Side-chain substitutions in a minibinder against a Paenibacillus winged helix-turn-helix regulator

The binder covers a mixed surface on its target, a winged helix-turn-helix transcriptional regulator from Paenibacillus. A tryptophan and a glycine sit in a turn between strands, nearby helices present arginines and a lysine, and loops add an aspartate, a proline and a serine.

Target sequence: MAPPIPPQAGEPGPAAEPAQPAFERAGAGAGAYRRPLRAGDIASGPFLLSAMERRLWKDNVEIVLTPTEWTLVKLLMEREGEGLSRDDILNAVWGRHYVGDLKIVDVNIRRIRQKIEIKPSDPKHIETLWGYGYRWNRSGDQ

Starting sequence of the 72-residue minibinder: DEVEELLDDLYDYLKSKGVDFEMEWDELNDDEINLTVFMRRKKTGKERIVKGKFKKKDLKKLIEEIKKLVEQ

This is the structural model for those sequences.
């Protein structure tokens, strides 16, 4: 995700509302992250994924992922906006030699949603494309 | 967890019937879940979706209705 929309608090009176608009800042920008960005990191909205440490933060609070969950999130974030089929995800995360049911993709998506979505039953970050697969959506800056 | 067991049973049933399908669910509260079941017949490509908020106590009945749809 992306860039900043700054806001305005301000010295002005509160009624002079920022309604601003299109709020600034701040958004997804690097300014929202407490950690410095390093090579291989992926930033998307409130999320920062560290490739070197294999960790994920949301709003600067760590989201503890299993190695498989981290790999899946990395894949989705790398291809933000792109729909990936369950087979694509299986091959990329578990490898082409994985012997087993595609269900493992769905199980891991559900577990990840429990960890990152405000309301897992109405997910905003990982969208299901019924009949196809999953997609990482850019959440709005806030 | 009774909900997980019931939905695993439905999953296994759909897989055994060779249906192209996708399932998602999540608990809303102690009594309710959100459930979506997408199904596509391989032969015709016809798609069906069952989606909504359901009471946990009604889940067995819902599953039986879905199985009937598949067997038609």
């Amino acid at each position: 995700m992306a860039p900043p929309i700054p806001p305005q608090a301000g010295e002005p009176g509160p009624a002079a509302e920022p309604a601003q608009p299109a709020f600034e800042r701040a958004g997804a920008g690097a300014g929202a992250y407490r950690r410095p960005l390093r090579a291989g990191d992926i930033a998307s909205g409130p999320f920062l994924l560290s490739a070197m440490e294999r960790r994920l933060w949301k709003d600067n609070v760590e989201i503890v992922l299993t190695p498989t969950e981290w790999t899946l999130v990395k894949l989705l974030m790398e291809r933000e906006g792109e729909g990936l089929s369950r087979d694509d995800i299986l091959n990329a995360v578990w490898g082409r030699h994985y012997v087993g049911d595609l269900k493992i993709v769905d199980v891991n998506i559900r577990r990840i949603r429990q960890k990152i979505e405000i309301k897992p039953s109405d997910p905003k970050h990982i969208e299901t494309l019924w009949g196809y697969g999953y997609r990482w959506n850019r959440s709005g800056d806030q | 967890d009774e909900v997980e067991e019931l939905l695993d049973d439905l999953y296994d049933y759909l897989k055994s019937k060779g249906v192209d399908f996708e399932m998602e669910w999540d608990e809303l509260n102690d009594d309710e879940i959100n459930l979506t079941v997408f199904m596509r017949r391989k032969k015709t490509g016809k798609e069906r979706i069952v989606k909504g908020k359901f009471k946990k106590k009604d889940l067995k009945k819902l599953i039986e209705e879905i199985k009937k749809l598949v067997e038609q």

Every structure here is predicted, and every binding outcome is computed from those structures rather than measured.

At the start, the binder's first helix sets Asp8, Tyr11 and Lys15 against target Asp101 and Lys103. Its first strand runs from target Arg86 past Trp130 toward Arg110 and Pro120, while its second strand covers target Trp130 and Gly131 and reaches Ser121. Each mutant makes one substitution in the running best binder, initially the starting design, and is compared with it.

Under Asp26→Tyr, predicted affinity for the target goes up. The aspartate, on the first strand, hydrogen-bonds to target Gln114 and rests against Pro120. Tyrosine spreads across target Arg110, Gln114, Pro120 and Ser121 and hydrogen-bonds to Arg113. This wider coverage appears to outweigh the loss of a hydrogen bond between binder Asn34 and target Ser121. The mutant becomes the running best.

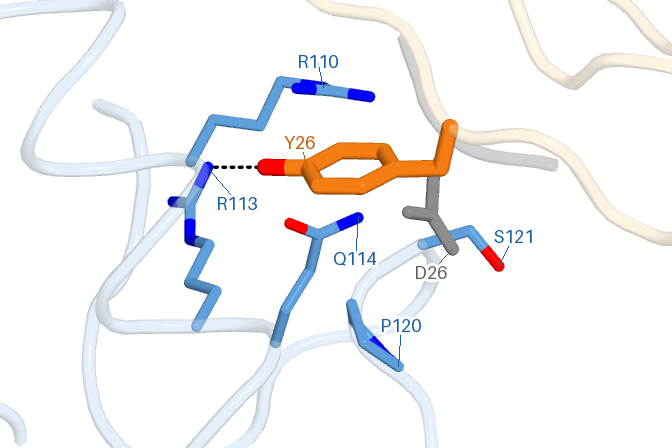
Asp26→Tyr, with the old side chain in gray, the new one in orange, and target Arg110, Arg113, Gln114, Pro120 and Ser121 in blue. The close-ups each come from a single predicted structure, whose polar contacts are dashed; the text counts only contacts that most of the models share.

The Arg40→Asp mutant is predicted to bind far less tightly than the running best. From the second strand, arginine donates a hydrogen bond to the backbone of target Gly131. Aspartate is much shorter and cannot act as that donor, which may explain why the mutant has no reliable placement on the target. Arg40 stays.

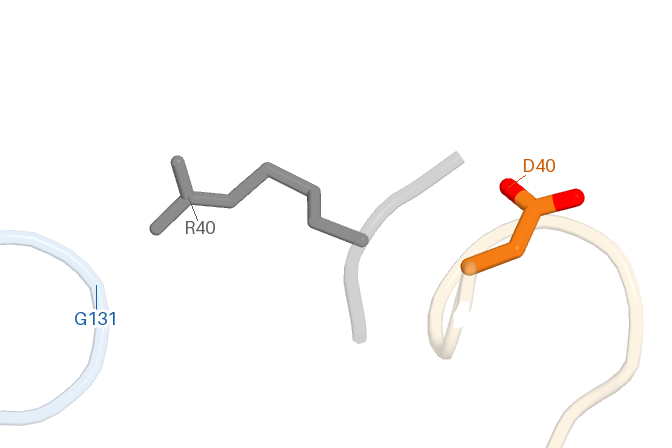
Arg40→Asp beside target Gly131.

For binding to the target, Phe38→His is predicted to be highly detrimental. The phenylalanine, also on the second strand, lies against target Trp130 and Gly131, where the glycine's lack of a side chain lets a ring come close. Histidine yields no dependable model of the complex, suggesting that a smaller, more polar ring suits this patch poorly.

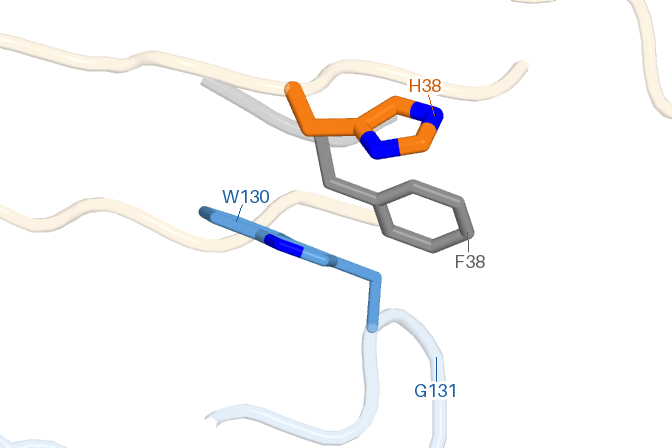
Phe38→His with target Trp130 and Gly131.

With Glu22→Met, computed affinity rises. The first-strand glutamate forms a salt bridge with target Arg86 and a hydrogen bond to the Gly131 backbone. Methionine gives these up, keeps contact with target Arg86, Trp130 and Gly131, and adds Tyr134. A flexible nonpolar chain seems the better match for this partly aromatic site. Met22 joins Tyr26 in the running best.

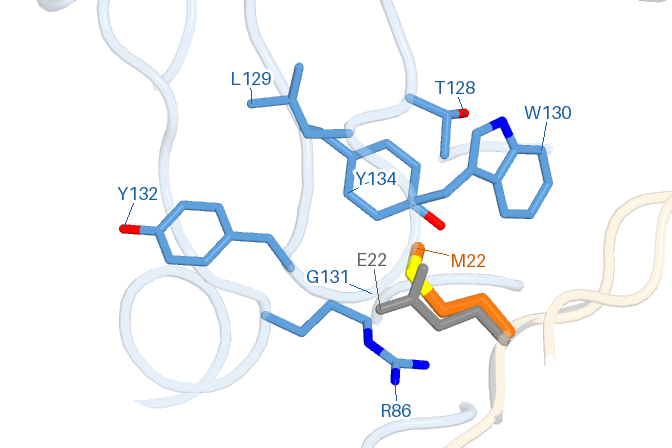
Glu22→Met among target Arg86, Trp130, Gly131, Tyr134 and their neighbors.

The Tyr11→Ala mutant is expected to bind much more weakly than the running best. On the first helix, tyrosine hydrogen-bonds to target Asp101 and leans against both Asp101 and Lys103. A methyl group offers neither that reach nor a hydroxyl, a likely reason that the prediction settles on no clear binding arrangement. Tyr11 is retained.

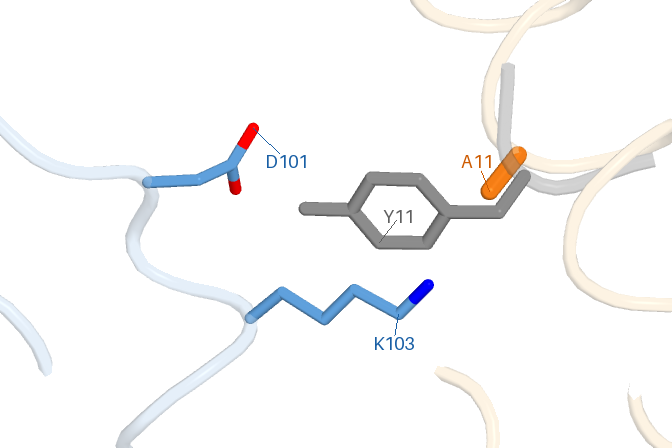
Tyr11→Ala, overlaid on the earlier design's pose, with target Asp101 and Lys103.

For modelled binding, Glu24→Leu is strongly detrimental. This first-strand glutamate pairs with target Arg113 in a salt bridge, hydrogen-bonds to Thr128, and lies along Thr128 and Trp130. The leucine mutant cannot be positioned with confidence. Leucine could in principle touch the tryptophan, so the missing carboxylate is the probable cause.

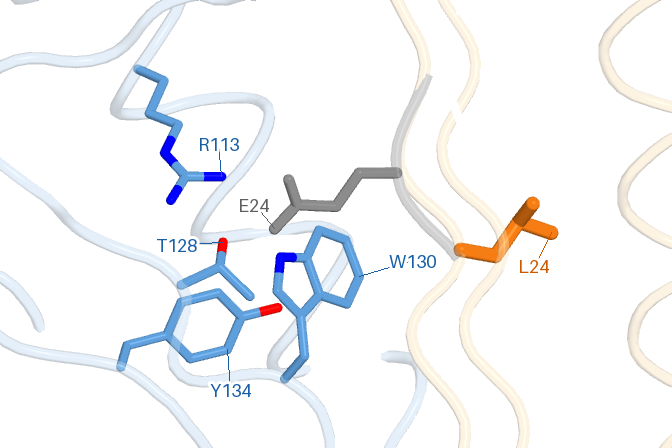
Glu24→Leu, overlaid on the earlier design's pose, with target Arg113, Thr128, Trp130 and Tyr134.

Under Asn34→Gln, predicted affinity holds about steady. Both amides touch target Ser121 from the second strand, and the extra methylene finds no new partner. The running best keeps its asparagine.

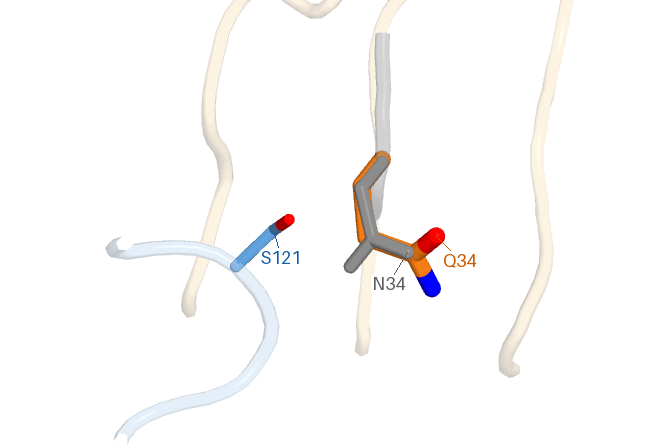
Asn34→Gln next to target Ser121.

The complex with the Met22→Ser mutant is predicted to be far weaker than that with the running best. Serine hydrogen-bonds to target Arg86 and the Gly131 backbone, but of methionine's packing only that against Trp130 remains. Elsewhere, binder Arg40 loses its hydrogen bond to target Gly131, binder Tyr11 no longer packs against target Asp101, and binder Asp12 comes near that like-charged aspartate. The new hydrogen bonds apparently cannot replace methionine's bulk, which may help seat the whole binder.

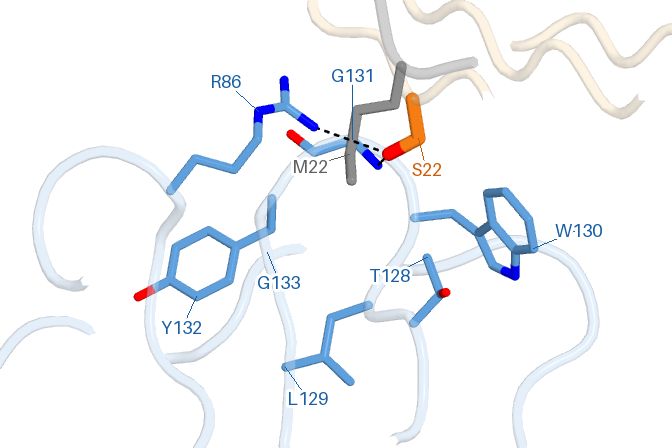
Met22→Ser among target Arg86, Trp130, Gly131 and their neighbors.

For binding, Tyr26→Ser is computed to be detrimental. Serine touches only target Ser121, giving up the ring's contacts with Arg110, Gln114 and Pro120 and the hydrogen bond to Arg113. A hydroxyl on so short a side chain presumably cannot span this site.

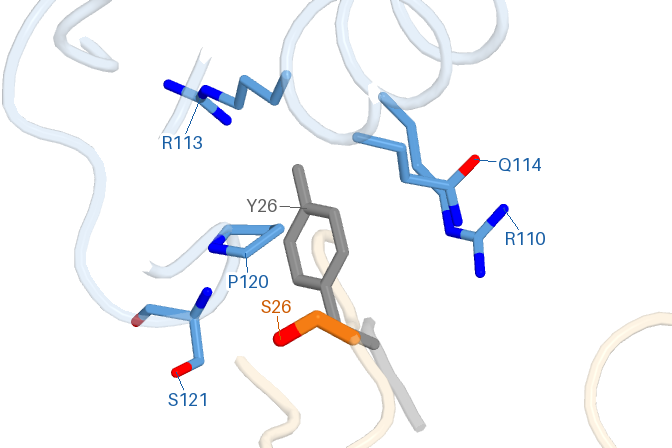
Tyr26→Ser with target Arg110, Arg113, Gln114, Pro120 and Ser121.

Under Tyr11→Lys, predicted affinity falls steeply. Lysine might seem a natural partner for target Asp101, but the tyrosine it replaces also lies against the positively charged target Lys103. No trustworthy complex emerges, so loss of the ring and charge repulsion remain only plausible explanations.

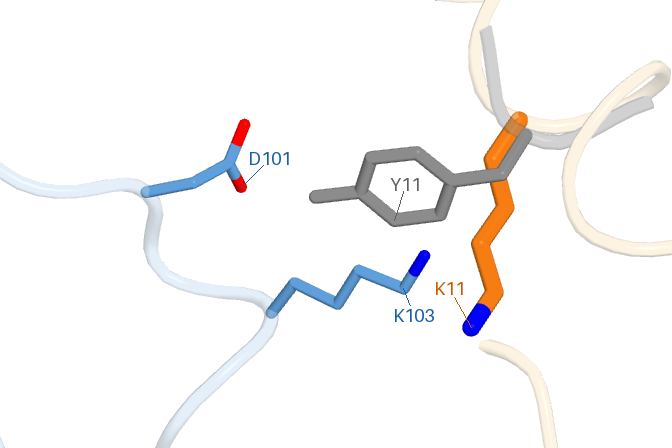
Tyr11→Lys, overlaid on the earlier design's pose, with target Asp101 and Lys103.

The Lys15→Asp mutant is modelled as binding far less tightly than the running best. Lysine reaches from the first helix to form a salt bridge with target Asp101, whereas aspartate makes no consistent contact with the target. The reversal removes an attraction and probably brings unwelcome negative charge toward that loop. Lys15 stays.

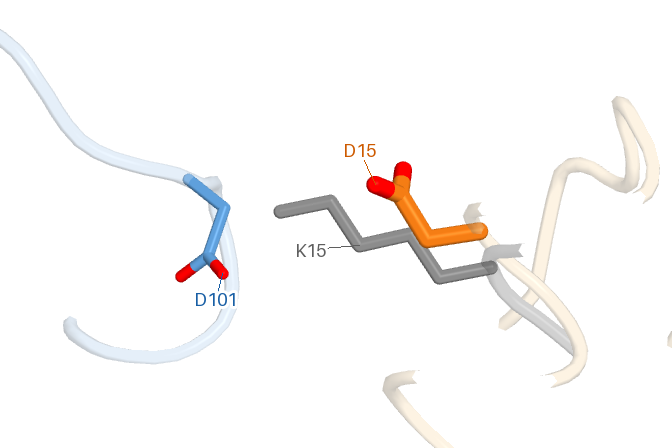
Lys15→Asp near target Asp101.

For predicted binding, Tyr26→Leu is detrimental. Leucine still meets target Gln114, Pro120 and Ser121, but loses tyrosine's contacts with Arg110 and Arg113. The backbone hydrogen bond from binder Trp25 to target Arg110 also goes, as does the contact of binder Asn34 with target Ser121. Nonpolar bulk alone seems insufficient here.

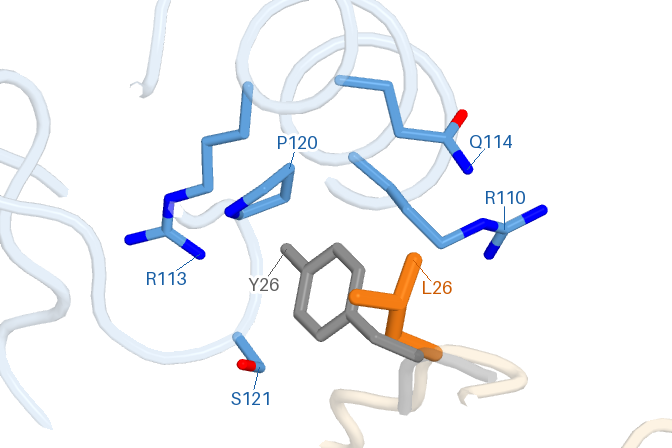
Tyr26→Leu with target Arg110, Arg113, Gln114, Pro120 and Ser121.

With Glu24→Met, computed affinity drops sharply. Methionine cannot reproduce glutamate's salt bridge to target Arg113 and is a poor hydrogen-bond partner for Thr128, and the binder's placement becomes uncertain. Together with the leucine result, this points to a need for the carboxylate. The same exchange that helps at binder position 22 thus hurts two residues along the strand.

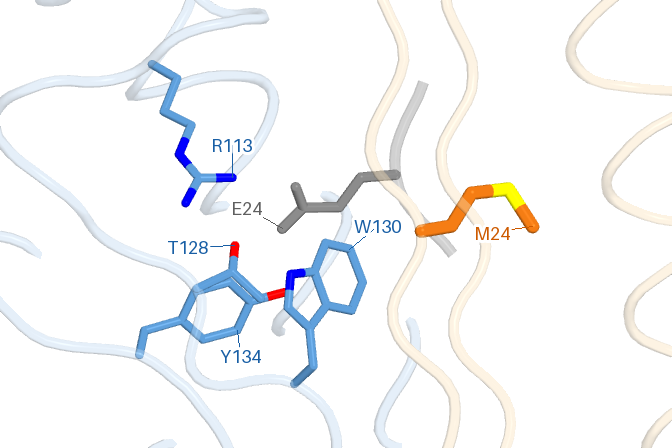
Glu24→Met, overlaid on the earlier design's pose, with target Arg113, Thr128, Trp130 and Tyr134.

The Trp25→Asp mutant is predicted to bind about as tightly as the running best. This first-strand position keeps its backbone hydrogen bond to target Arg110, while side-chain packing against that arginine gives way to a salt bridge. Binder Tyr26 loses contact with target Gln114. Gains and losses appear to cancel, and Trp25 is kept.

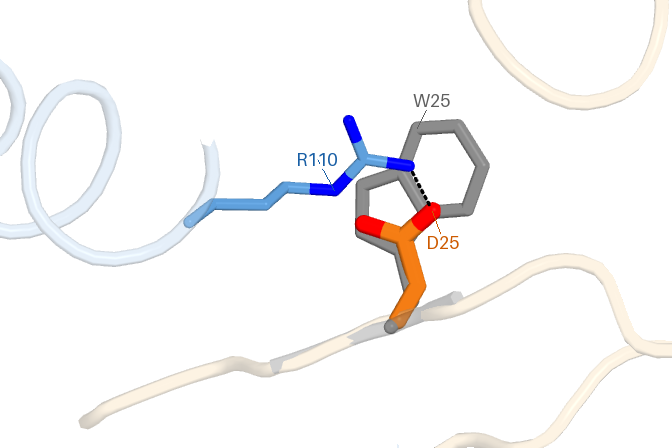
Trp25→Asp beside target Arg110.

For binding to the target, Phe38→Ile is expected to be severely detrimental. Phenylalanine covers target Trp130 and Gly131, but isoleucine gives no convincing bound structure. Since neither a branched hydrocarbon nor histidine serves, the site probably calls for a side chain that is both flat and nonpolar.

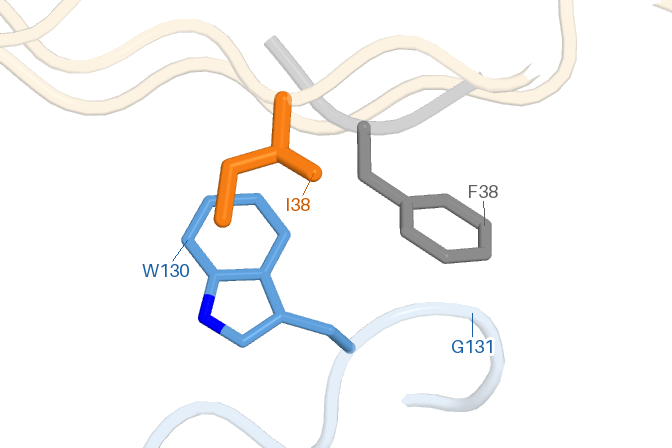
Phe38→Ile with target Trp130 and Gly131.

Under Tyr26→Phe, predicted affinity goes down. Only the hydroxyl is removed, yet packing against target Arg110 and Gln114 disappears along with the hydrogen bond to Arg113, leaving the ring on Pro120 and Ser121. The hydroxyl may therefore hold the ring where it covers the most surface. Tyr26 stays.

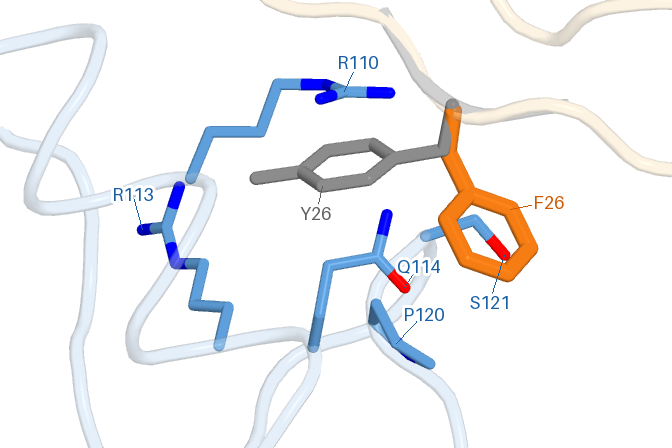
Tyr26→Phe with target Arg110, Arg113, Gln114, Pro120 and Ser121.

The Asn34→Ser mutant is predicted to bind more tightly than the running best. Asparagine rests against target Ser121, while the smaller serine only grazes it, so the contacts do not explain the gain. Ser34 is carried forward with Met22 and Tyr26.

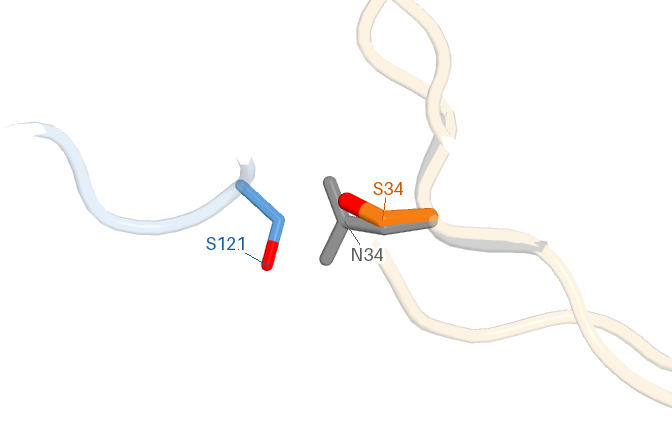
Asn34→Ser next to target Ser121.

For computed binding, Tyr11→Arg is detrimental. Arginine stays in contact with target Lys103 but places a positive charge beside it, and loses tyrosine's hydrogen bond and packing with target Asp101. Both changes probably contribute.

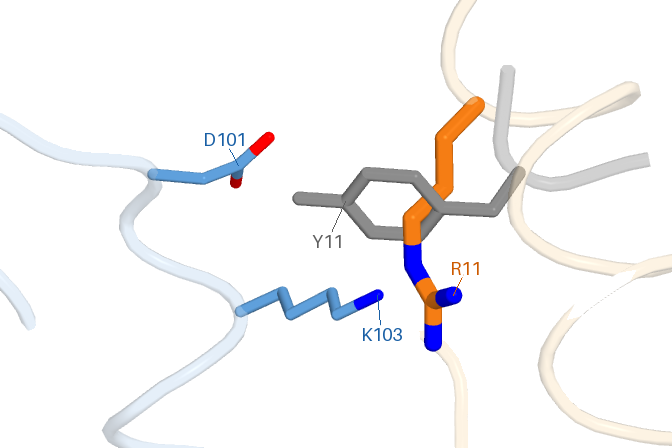
Tyr11→Arg with target Asp101 and Lys103.

Under Tyr11→Ser, modelled affinity declines. Serine has a hydroxyl, yet keeps no lasting contact with target Asp101 or Lys103. As at binder position 26, the hydroxyl seems useful when a ring carries it out to its partner. Tyr11 remains.

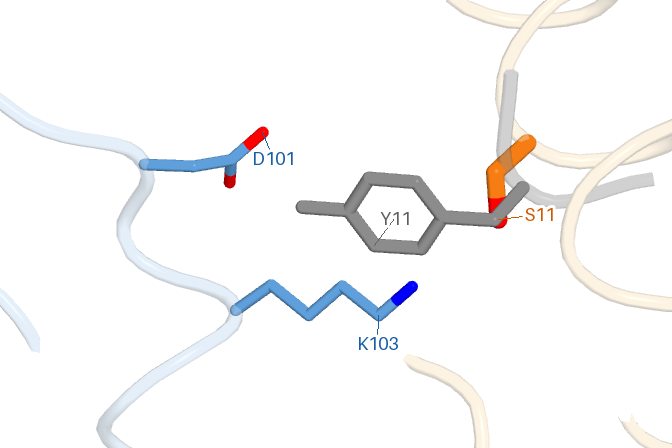
Tyr11→Ser with target Asp101 and Lys103.

The best design of the series is Glu22→Met/Asp26→Tyr/Asn34→Ser. It is predicted to bind far better than the start, and its interface is modelled with confidence.

Its sequence: DEVEELLDDLYDYLKSKGVDFMMEWYELNDDEISLTVFMRRKKTGKERIVKGKFKKKDLKKLIEEIKKLVEQ

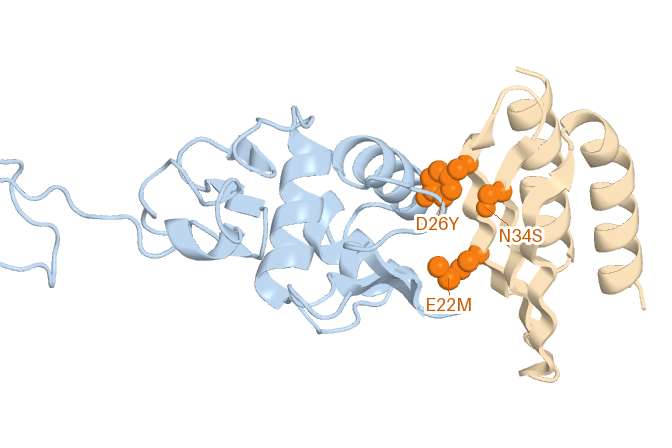
The whole complex, with the target in pale blue, the binder in pale orange, and the side chains from Glu22→Met/Asp26→Tyr/Asn34→Ser as orange spheres.

The predictions favor a binder that covers target Trp130 and Gly131 with well-shaped nonpolar side chains and surrounds them with specific polar contacts. On the binder's strands, that means a flat phenylalanine at 38, a flexible methionine at 22, a glutamate at 24 for target Arg113 and Thr128, and an arginine at 40 to reach the target Gly131 backbone. Binder position 26 does best with tyrosine's ring and hydroxyl together. Backbone hydrogen bonds from binder Phe21 and Trp25 to target Arg86 and Arg110, respectively, also line the first strand. Binder position 25 tolerates aspartate, and 34 prefers a small serine to either amide.

On the binder's helix, the predictions favor Tyr11 and a positive Lys15 facing target Asp101, alongside the untested salt bridge from binder Asp8 to target Lys103. They disfavor shrinking binder positions 11, 22 or 26, placing positive charge at 11 or aspartate at 15 or 40, making 24 nonpolar, and exchanging the ring at 38 for a polar or branched side chain.